Biochemist: The target is a peptidyl-prolyl cis-trans isomerase from Actinomycetota: MAASAGSTTTVDPNAPTTTAPAKPEVNIPATLPESLVITTLVEGTGEAAKVGDTISVHYVGVLSADGTEFDNSYDRGEPFSFVLGQGSVIEGWDQGLVGAQVGSRIQLDIPAELAYGAQQKGSVIGPNSPLTFVIDVMAITPA

The starting nanobody, numbered sequentially along its chain, is: QVQLQESGGGLVQAGGSLRLSCAASGNIIGYNTMGWYRQAPGKEREFVAAINYRGTPDYADSVKGRFTISRDNAKNTVYLQMNSLKPEDTAVYYCASLYMGYWGQGTQVTVSS

Modelled complex:
């Protein structure tokens, strides 16, 4: 992790201290995933996310095959929020983020059938493309 | 909850033009890659065009040079300008977030010869 020189931040013990983490480097798996693989890169704390909770995340998504990035929220500066387990995101997210905690960084290696399947998504994501995401859980709002 | 609503469809003669609009109820357009898909009767839904948060467009080969995607973040709206329309462009056109699961209800475009 890069260190910031010349800056001192005093944490207010009564305020949330959720600062958006820096966009991570994504280390794609050595072999294309045949099933969902969930890897916790940084442990979070607090209540685990459940189906029906609203989850706010930063994320970066790349092709598992070669690491080509197709989307990220860090450069936009706004987390993405969704209701877990409602089919508003790809199945790999709905399955992989159950149990996540605020402050965690999670890598999801997602086979194509739990991503977009045979569907082309723009010019970058071709049919039957496994995807790798690194996801920072910023907030969980219970149902 | 994000809702996407398409408008601007209709009947047009071959060679004509239409402009589709997609209005969002949430603050989604400026933060996501937005796109248009279409589905003709008996066919699978297919990608038409997308625009990312930086304004960079992406097009299916079948529409390059004829269709232009744009957005207006202040109005929370994405547009698809469709020129030189052909009968094979006849379809229901859907606005969507390209990578997320938000879809509009669709608007019919019919191109008569």
């Amino acid at each position: 992790m890069a260190a910031s020189a010349g800056s001192t931040t005093t944490v207010d013990p009564n305020a949330p201290t959720t600062t958006a983490p820096a966009k991570p480097e994504v280390n794609i798996p050595a072999t294309l995933p045949e099933s969902l693989v969930i890897t916790t890169l940084v442990e979070g704390t607090g209540e685990a996310a459940k189906v029906g909770d609203t989850i706010s995340v930063h994320y970066v998504g790349v092709l598992s095959a070669d690491g080509t990035e197709f989307d990220n929220s860090y450069d936009r500066g706004e987390p993405f929020s969704f209701v877990l387990g409602q089919g508003s995101v790809i199945e790999g997210w709905d399955q992989g983020l159950v149990g996540a905690q605020v402050g965690s960084r999670i890598q999801l290696d997602i086979p194509a059938e739990l991503a977009y399947g045979a569907q082309q998504k723009g010019s970058v994501i071709g049919p039957n493309s496994p995807l790798t995401f690194v996801i920072d859980v910023m907030a969980i709002t219970p149902a | 909850q994000v809702q996407l609503q398409e408008s601007g469809g209709g009947l047009v003669q071959a060679g004509g033009s239409l402009r589709l609009s997609c209005a969002a109820s949430g603050n989604i357009i400026g933060y996501n890659t937005m796109g248009w898909y279409r589905q003709a009767p008996g066919k699978e839904r297919e990608f038409v065009a997308a625009i990312n948060y930086r304004g960079t467009p992406d097009y299916a080969d079948s529409v390059k040079g004829r269709f232009t995607i744009s957005r207006d973040n202040a109005k929370n709206t994405v547009y698809l300008q469709m020129n030189s329309l052909k009968p094979e462009d006849t379809a229901v056109y859907y606005c969507a977030s390209l990578y997320m699961g938000y879809w509009g209800q669709g608007t019919q475009v019919t191109v008569s010869s």

Structural biologist: Every structure and binding outcome here is a computed prediction rather than a measurement.

Biochemist: In the first round, does Y99G weaken or strengthen the binder's association with the target?

Structural biologist: It is predicted to weaken it. In the binder's CDR3, Y99 rests against target F70, D71, Y116 and I125, and its backbone hydrogen-bonds to Y116. Glycine leaves no reliable pose, suggesting that the ring helps anchor the binder.

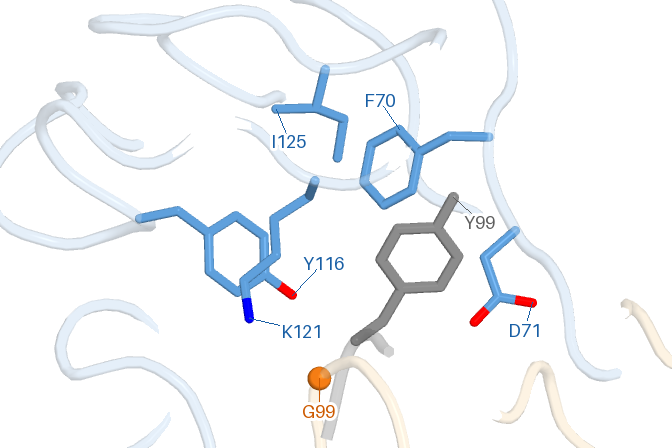
Y99G overlaid on the baseline pose, with the old side chain gray, the new residue orange, and target F70, D71, Y116 and I125 blue. Each close-up shows one of several predicted models, with close polar atoms joined by dashes; the text counts only contacts that most of the models share.

Biochemist: What does D58G/M100Y do to affinity?

Structural biologist: It lowers predicted affinity. D58 in CDR2 hydrogen-bonds to the backbone and side chain of target S123, while M100 in CDR3 touches target Y59 and F80. The variant's placement is uncertain, and either change could be responsible.

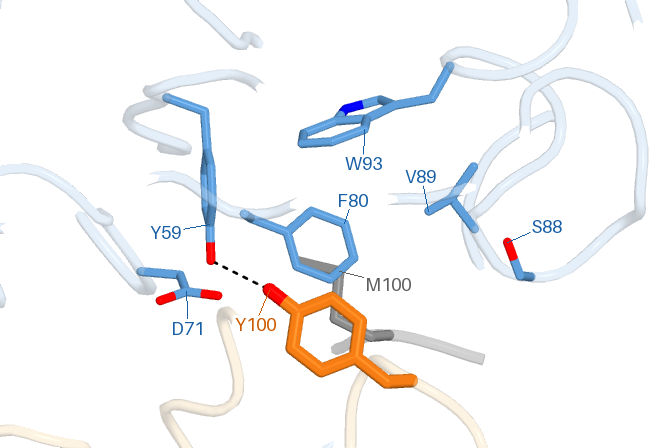
M100Y with target Y59, F80, V89 and W93.

Biochemist: Explain whether Y31G/Y99R gains or loses affinity against the baseline.

Structural biologist: It loses predicted affinity. Y31 in CDR1 lies against target R76 and E78, with its backbone bonded to R76. Both binder rings disappear together, and no dependable pose remains to separate their effects.

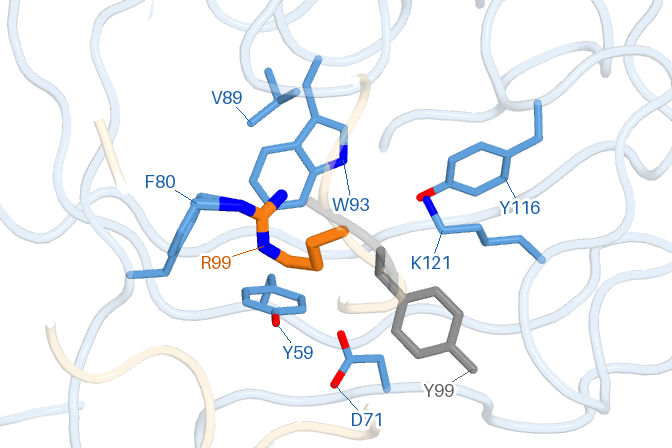
Y99R with target Y59, D71, W93 and Y116.

Biochemist: Does L98R/Y102V weaken or strengthen the association?

Structural biologist: It weakens the modelled association. In CDR3, the L98 backbone bonds to target K121, while Y102 has no stable contact. Arginine might be repelled by that lysine, but the variant's pose is too uncertain to tell.

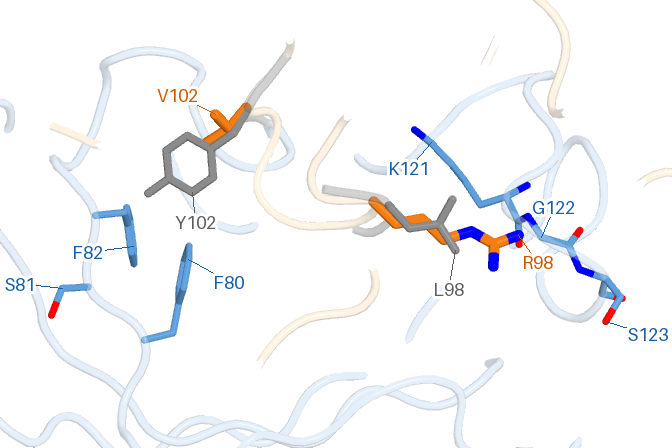
L98R/Y102V overlaid on the baseline pose, with target F80, K121 and G122.

Biochemist: How does Y53G/Y99G affect affinity?

Structural biologist: Computed affinity falls. Y53 in CDR2 leans on the target's helical D75 and R76. Removing its ring along with that of binder Y99 leaves no convincing pose, as with Y99G alone.

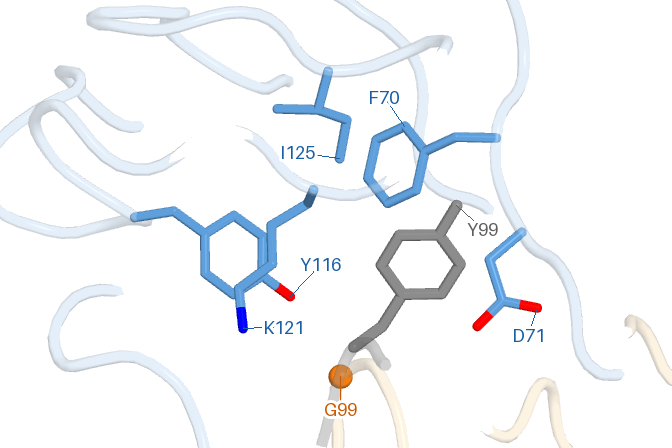
Y99G overlaid on the baseline pose, with target F70, D71 and Y116.

Biochemist: Does Y53N gain or lose affinity?

Structural biologist: It loses affinity in the prediction, and its placement is unresolved. Asparagine probably cannot replace the broad surface that a ring offers target D75 and R76.

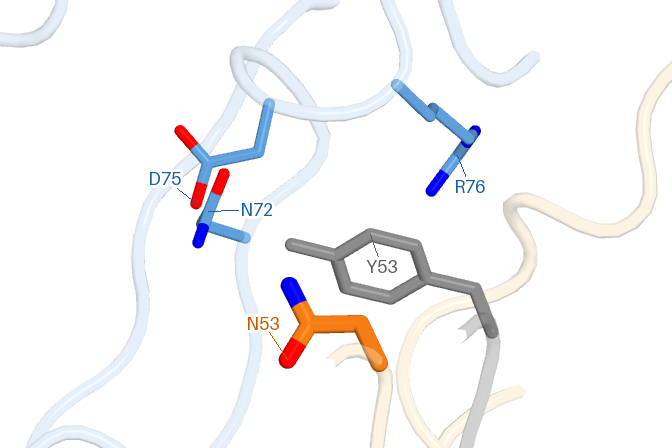
Y53N with target N72, D75 and R76.

Biochemist: Is the association weaker or stronger with Y53F/M100F?

Structural biologist: It is predicted to be much stronger, and this becomes the baseline. Binder F53 still meets target D75 and R76. Binder F100 retains target Y59 and F80 and also reaches V89 and W93, while binder L98 settles against target K121. Better filling of the hydrophobic pocket around F100 is a plausible cause, though neither change is isolated.

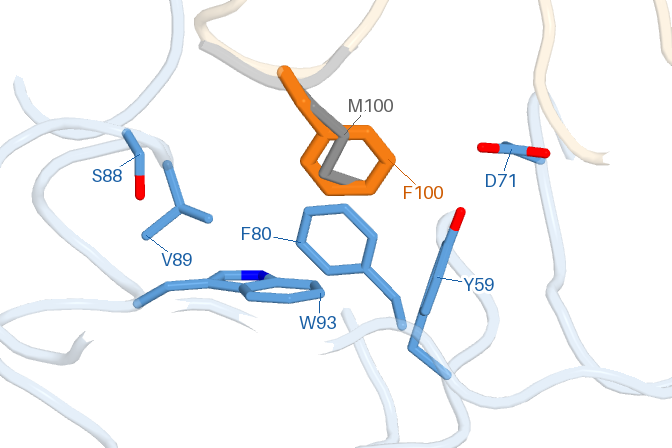
M100F with target Y59, F80, V89 and W93.

Biochemist: What does Y31W/D58N do to affinity?

Structural biologist: It sharply lowers predicted affinity. The binder gets a bulkier ring beside target E78 and loses the charge on its hydrogen-bond partner for target S123. Without a trustworthy pose, either could matter.

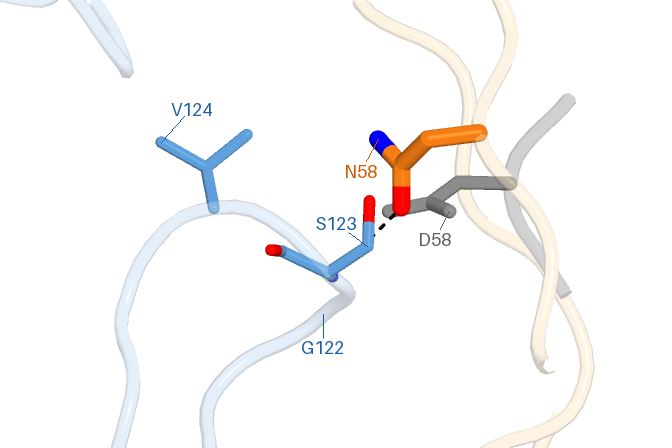
D58N with target G122, S123 and V124.

Biochemist: Explain whether Y99F gains or loses affinity.

Structural biologist: It loses modelled affinity. The ring keeps its neighbours, but the baseline tyrosine's hydrogen bond to the target F70 backbone disappears, as does binder L98's packing against target K121. The hydroxyl therefore appears to contribute.

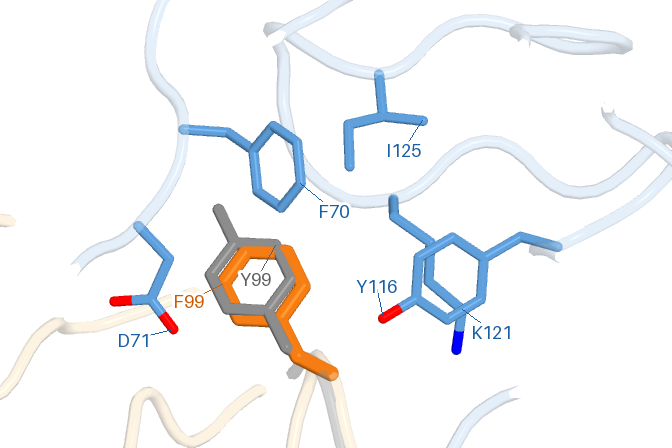
Y99F with target F70, D71, Y116 and K121.

Biochemist: Does N32H weaken or strengthen the association?

Structural biologist: It strengthens the predicted association and is carried forward. N32 in CDR1 only grazes target R76 and F80, whereas histidine sits against F80, probably helped by its flat ring. Binder Y31 also gains packing with target R76 and hydrogen bonds to the E78 and F80 backbones.

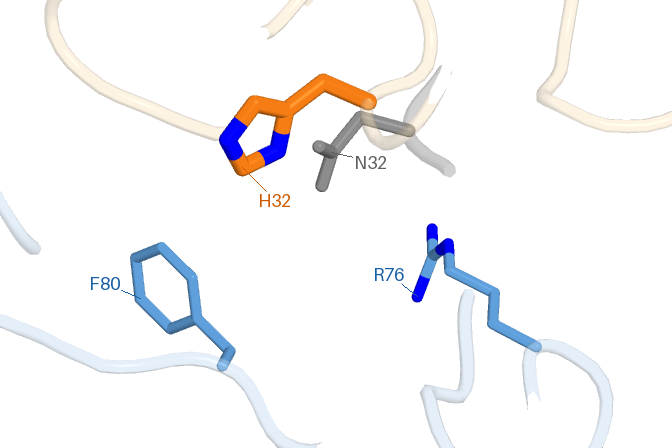
N32H with target R76 and F80.

Biochemist: What happens to affinity with F53Y/R54D?

Structural biologist: Predicted affinity drops steeply. Binder Y53 keeps the ring's contacts, but replacing R54 in CDR2 removes a salt bridge to target D75, and binder Y31 loses its new bonds. Placing aspartate near another negative charge is the likelier cause, although the changes come together.

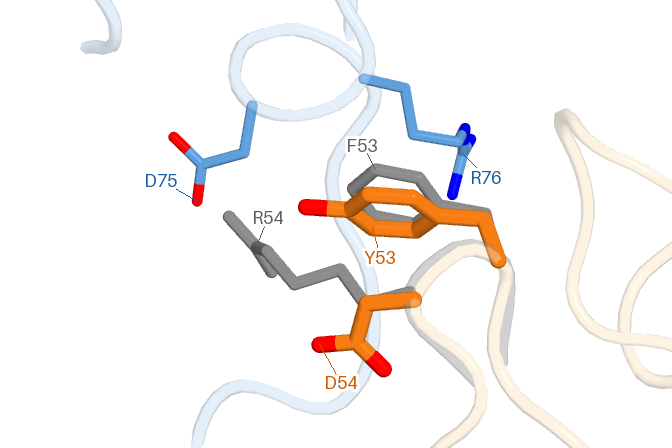
F53Y/R54D with target D75 and R76.

Biochemist: Does I29Q/G101N gain or lose affinity against the baseline?

Structural biologist: It gains computed affinity and becomes the baseline. G101 in CDR3 hardly reaches target S88. Asparagine rests against it, forms a backbone-to-backbone hydrogen bond with it, and bonds to the target G87 backbone. Binder D58 and Y102 pick up target G122 and F80, respectively, while binder Y31 loses its bonds to target E78 and F80, and binder Y99 leaves target K121. CDR1 position 29 has no lasting contact either way, so I suspect N101 matters more, without proof.

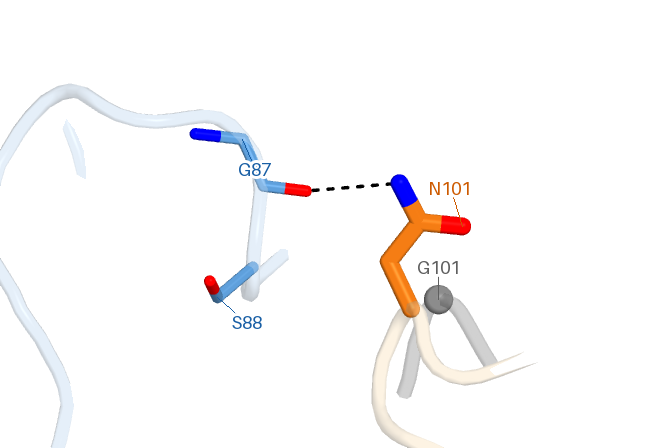
G101N with target G87 and S88.

Biochemist: Does D58L/L98F weaken or strengthen the association?

Structural biologist: It is predicted to weaken it greatly. Leucine cannot reproduce aspartate's hydrogen bonds to target S123, and phenylalanine may crowd target K121. Both face the same loop, but no reliable pose emerges to assign blame.

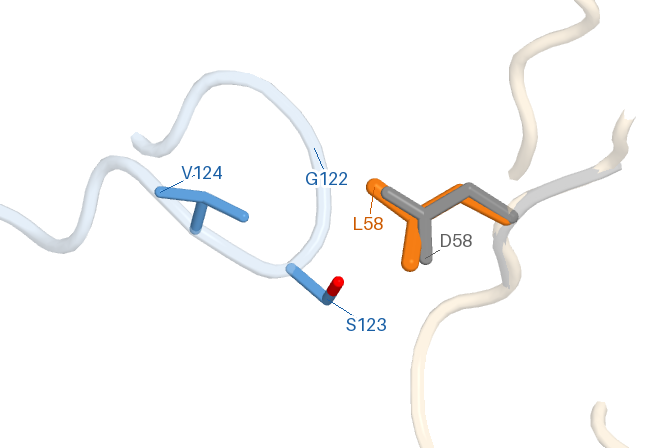
D58L overlaid on the baseline pose, with target G122, S123 and V124.

Biochemist: What does Y99K/F100L do to affinity?

Structural biologist: It greatly lowers expected affinity, leaving the placement uncertain. The binder gives up the ring beside target F70 and the ring reaching target W93. A charged chain and a smaller hydrophobe together probably fit these surfaces poorly.

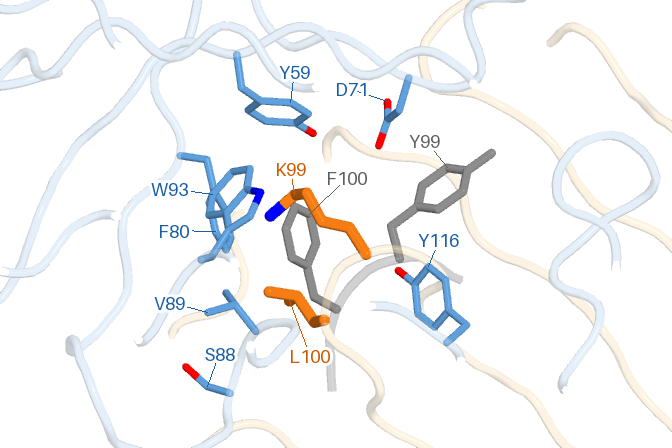
Y99K/F100L with target Y59, D71, F80 and W93.

Biochemist: Explain whether Y31R gains or loses affinity.

Structural biologist: Neither; predicted affinity is roughly conserved, and the baseline stays. Arginine merely brushes target R76, giving up the backbone bond there and the contact with target E78. Those interactions seem dispensable here, though the contacts don't explain why.

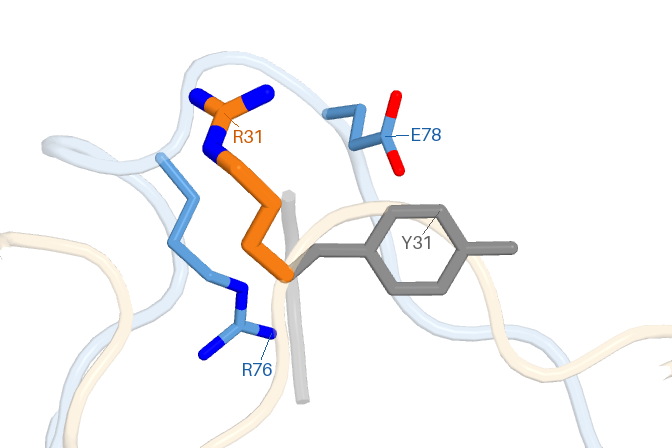
Y31R with target R76 and E78.

Biochemist: Is the association weaker or stronger with Y102D?

Structural biologist: Weaker, as modelled. Binder Y102 touches target F80, whereas aspartate finds no steady partner, plausibly because its charge suits that greasy surface poorly. CDR1 contacts also rearrange: binder Y31 leaves target R76 and E78, while binder H32 engages R76 and binder Q29 meets F80.

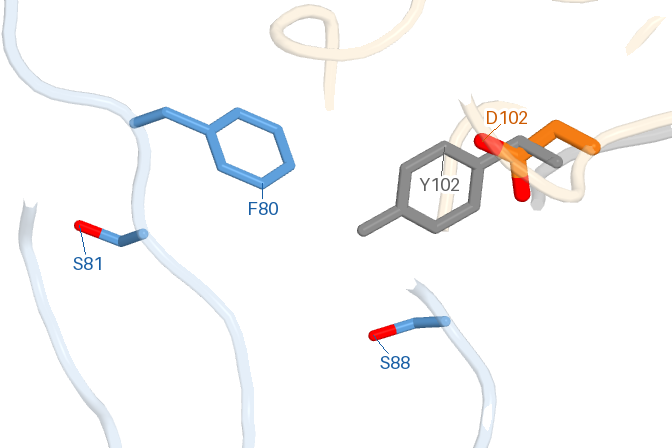
Y102D with target F80, S81 and S88.

Biochemist: What does Y99M/N101Q do to affinity?

Structural biologist: It lowers predicted affinity, and the pose shifts. Methionine abandons tyrosine's contacts for target Y59, F80, W93 and F133. Glutamine keeps target S88 and reaches V89, I90 and Y116, but loses the G87 bond. Binder F53 also leaves target D75, and contacts along the target's Q120 to S123 loop reshuffle. The new packing apparently fails to repay the losses.

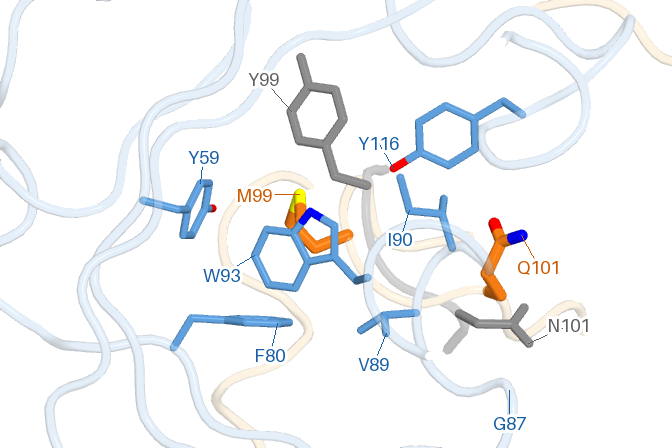
Y99M/N101Q with target Y59, F80, G87, V89 and W93.

Biochemist: Which design comes out best overall?

Structural biologist: The one carrying I29Q/N32H/Y53F/M100F/G101N, which has a confidently modelled interface and is predicted to bind far better than the start: QVQLQESGGGLVQAGGSLRLSCAASGNIQGYHTMGWYRQAPGKEREFVAAINFRGTPDYADSVKGRFTISRDNAKNTVYLQMNSLKPEDTAVYYCASLYFNYWGQGTQVTVSS

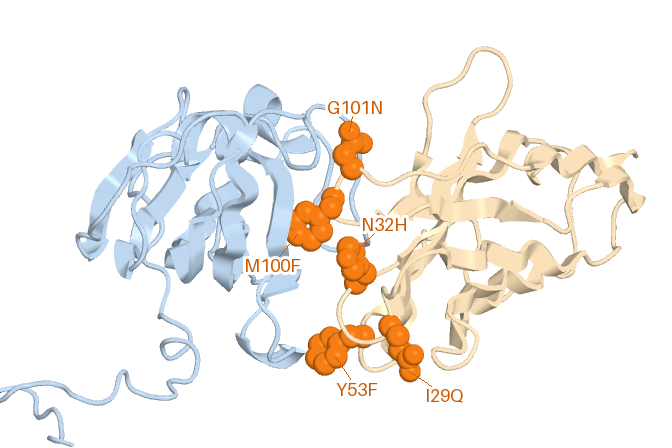
The final complex, with the target pale blue, the binder pale orange and side chains that differ from the start as orange spheres.

Biochemist: What does this target want from a binder?

Structural biologist: The predictions favor an aromatic CDR3: tyrosine at 99, whose hydroxyl reaches the target F70 backbone, and phenylalanine at 100, among target Y59, F80, V89 and W93. They also favor rings at binder 32 and 102 against target F80, and a ring at 53 beside target D75 and R76.

Around that core, they favor polar groups matched to target loops, with binder N101 at G87 and S88, and binder D58 at S123. Support for F100, N101 and D58 comes from paired changes, as does the case for keeping binder L98 and R54, although R54 has no steady contact in the final model. Binder position 31 tolerates arginine. The predictions argue against removing the core rings, stripping the hydroxyl from binder Y99, or placing an acid at binder 102 or, probably, 54.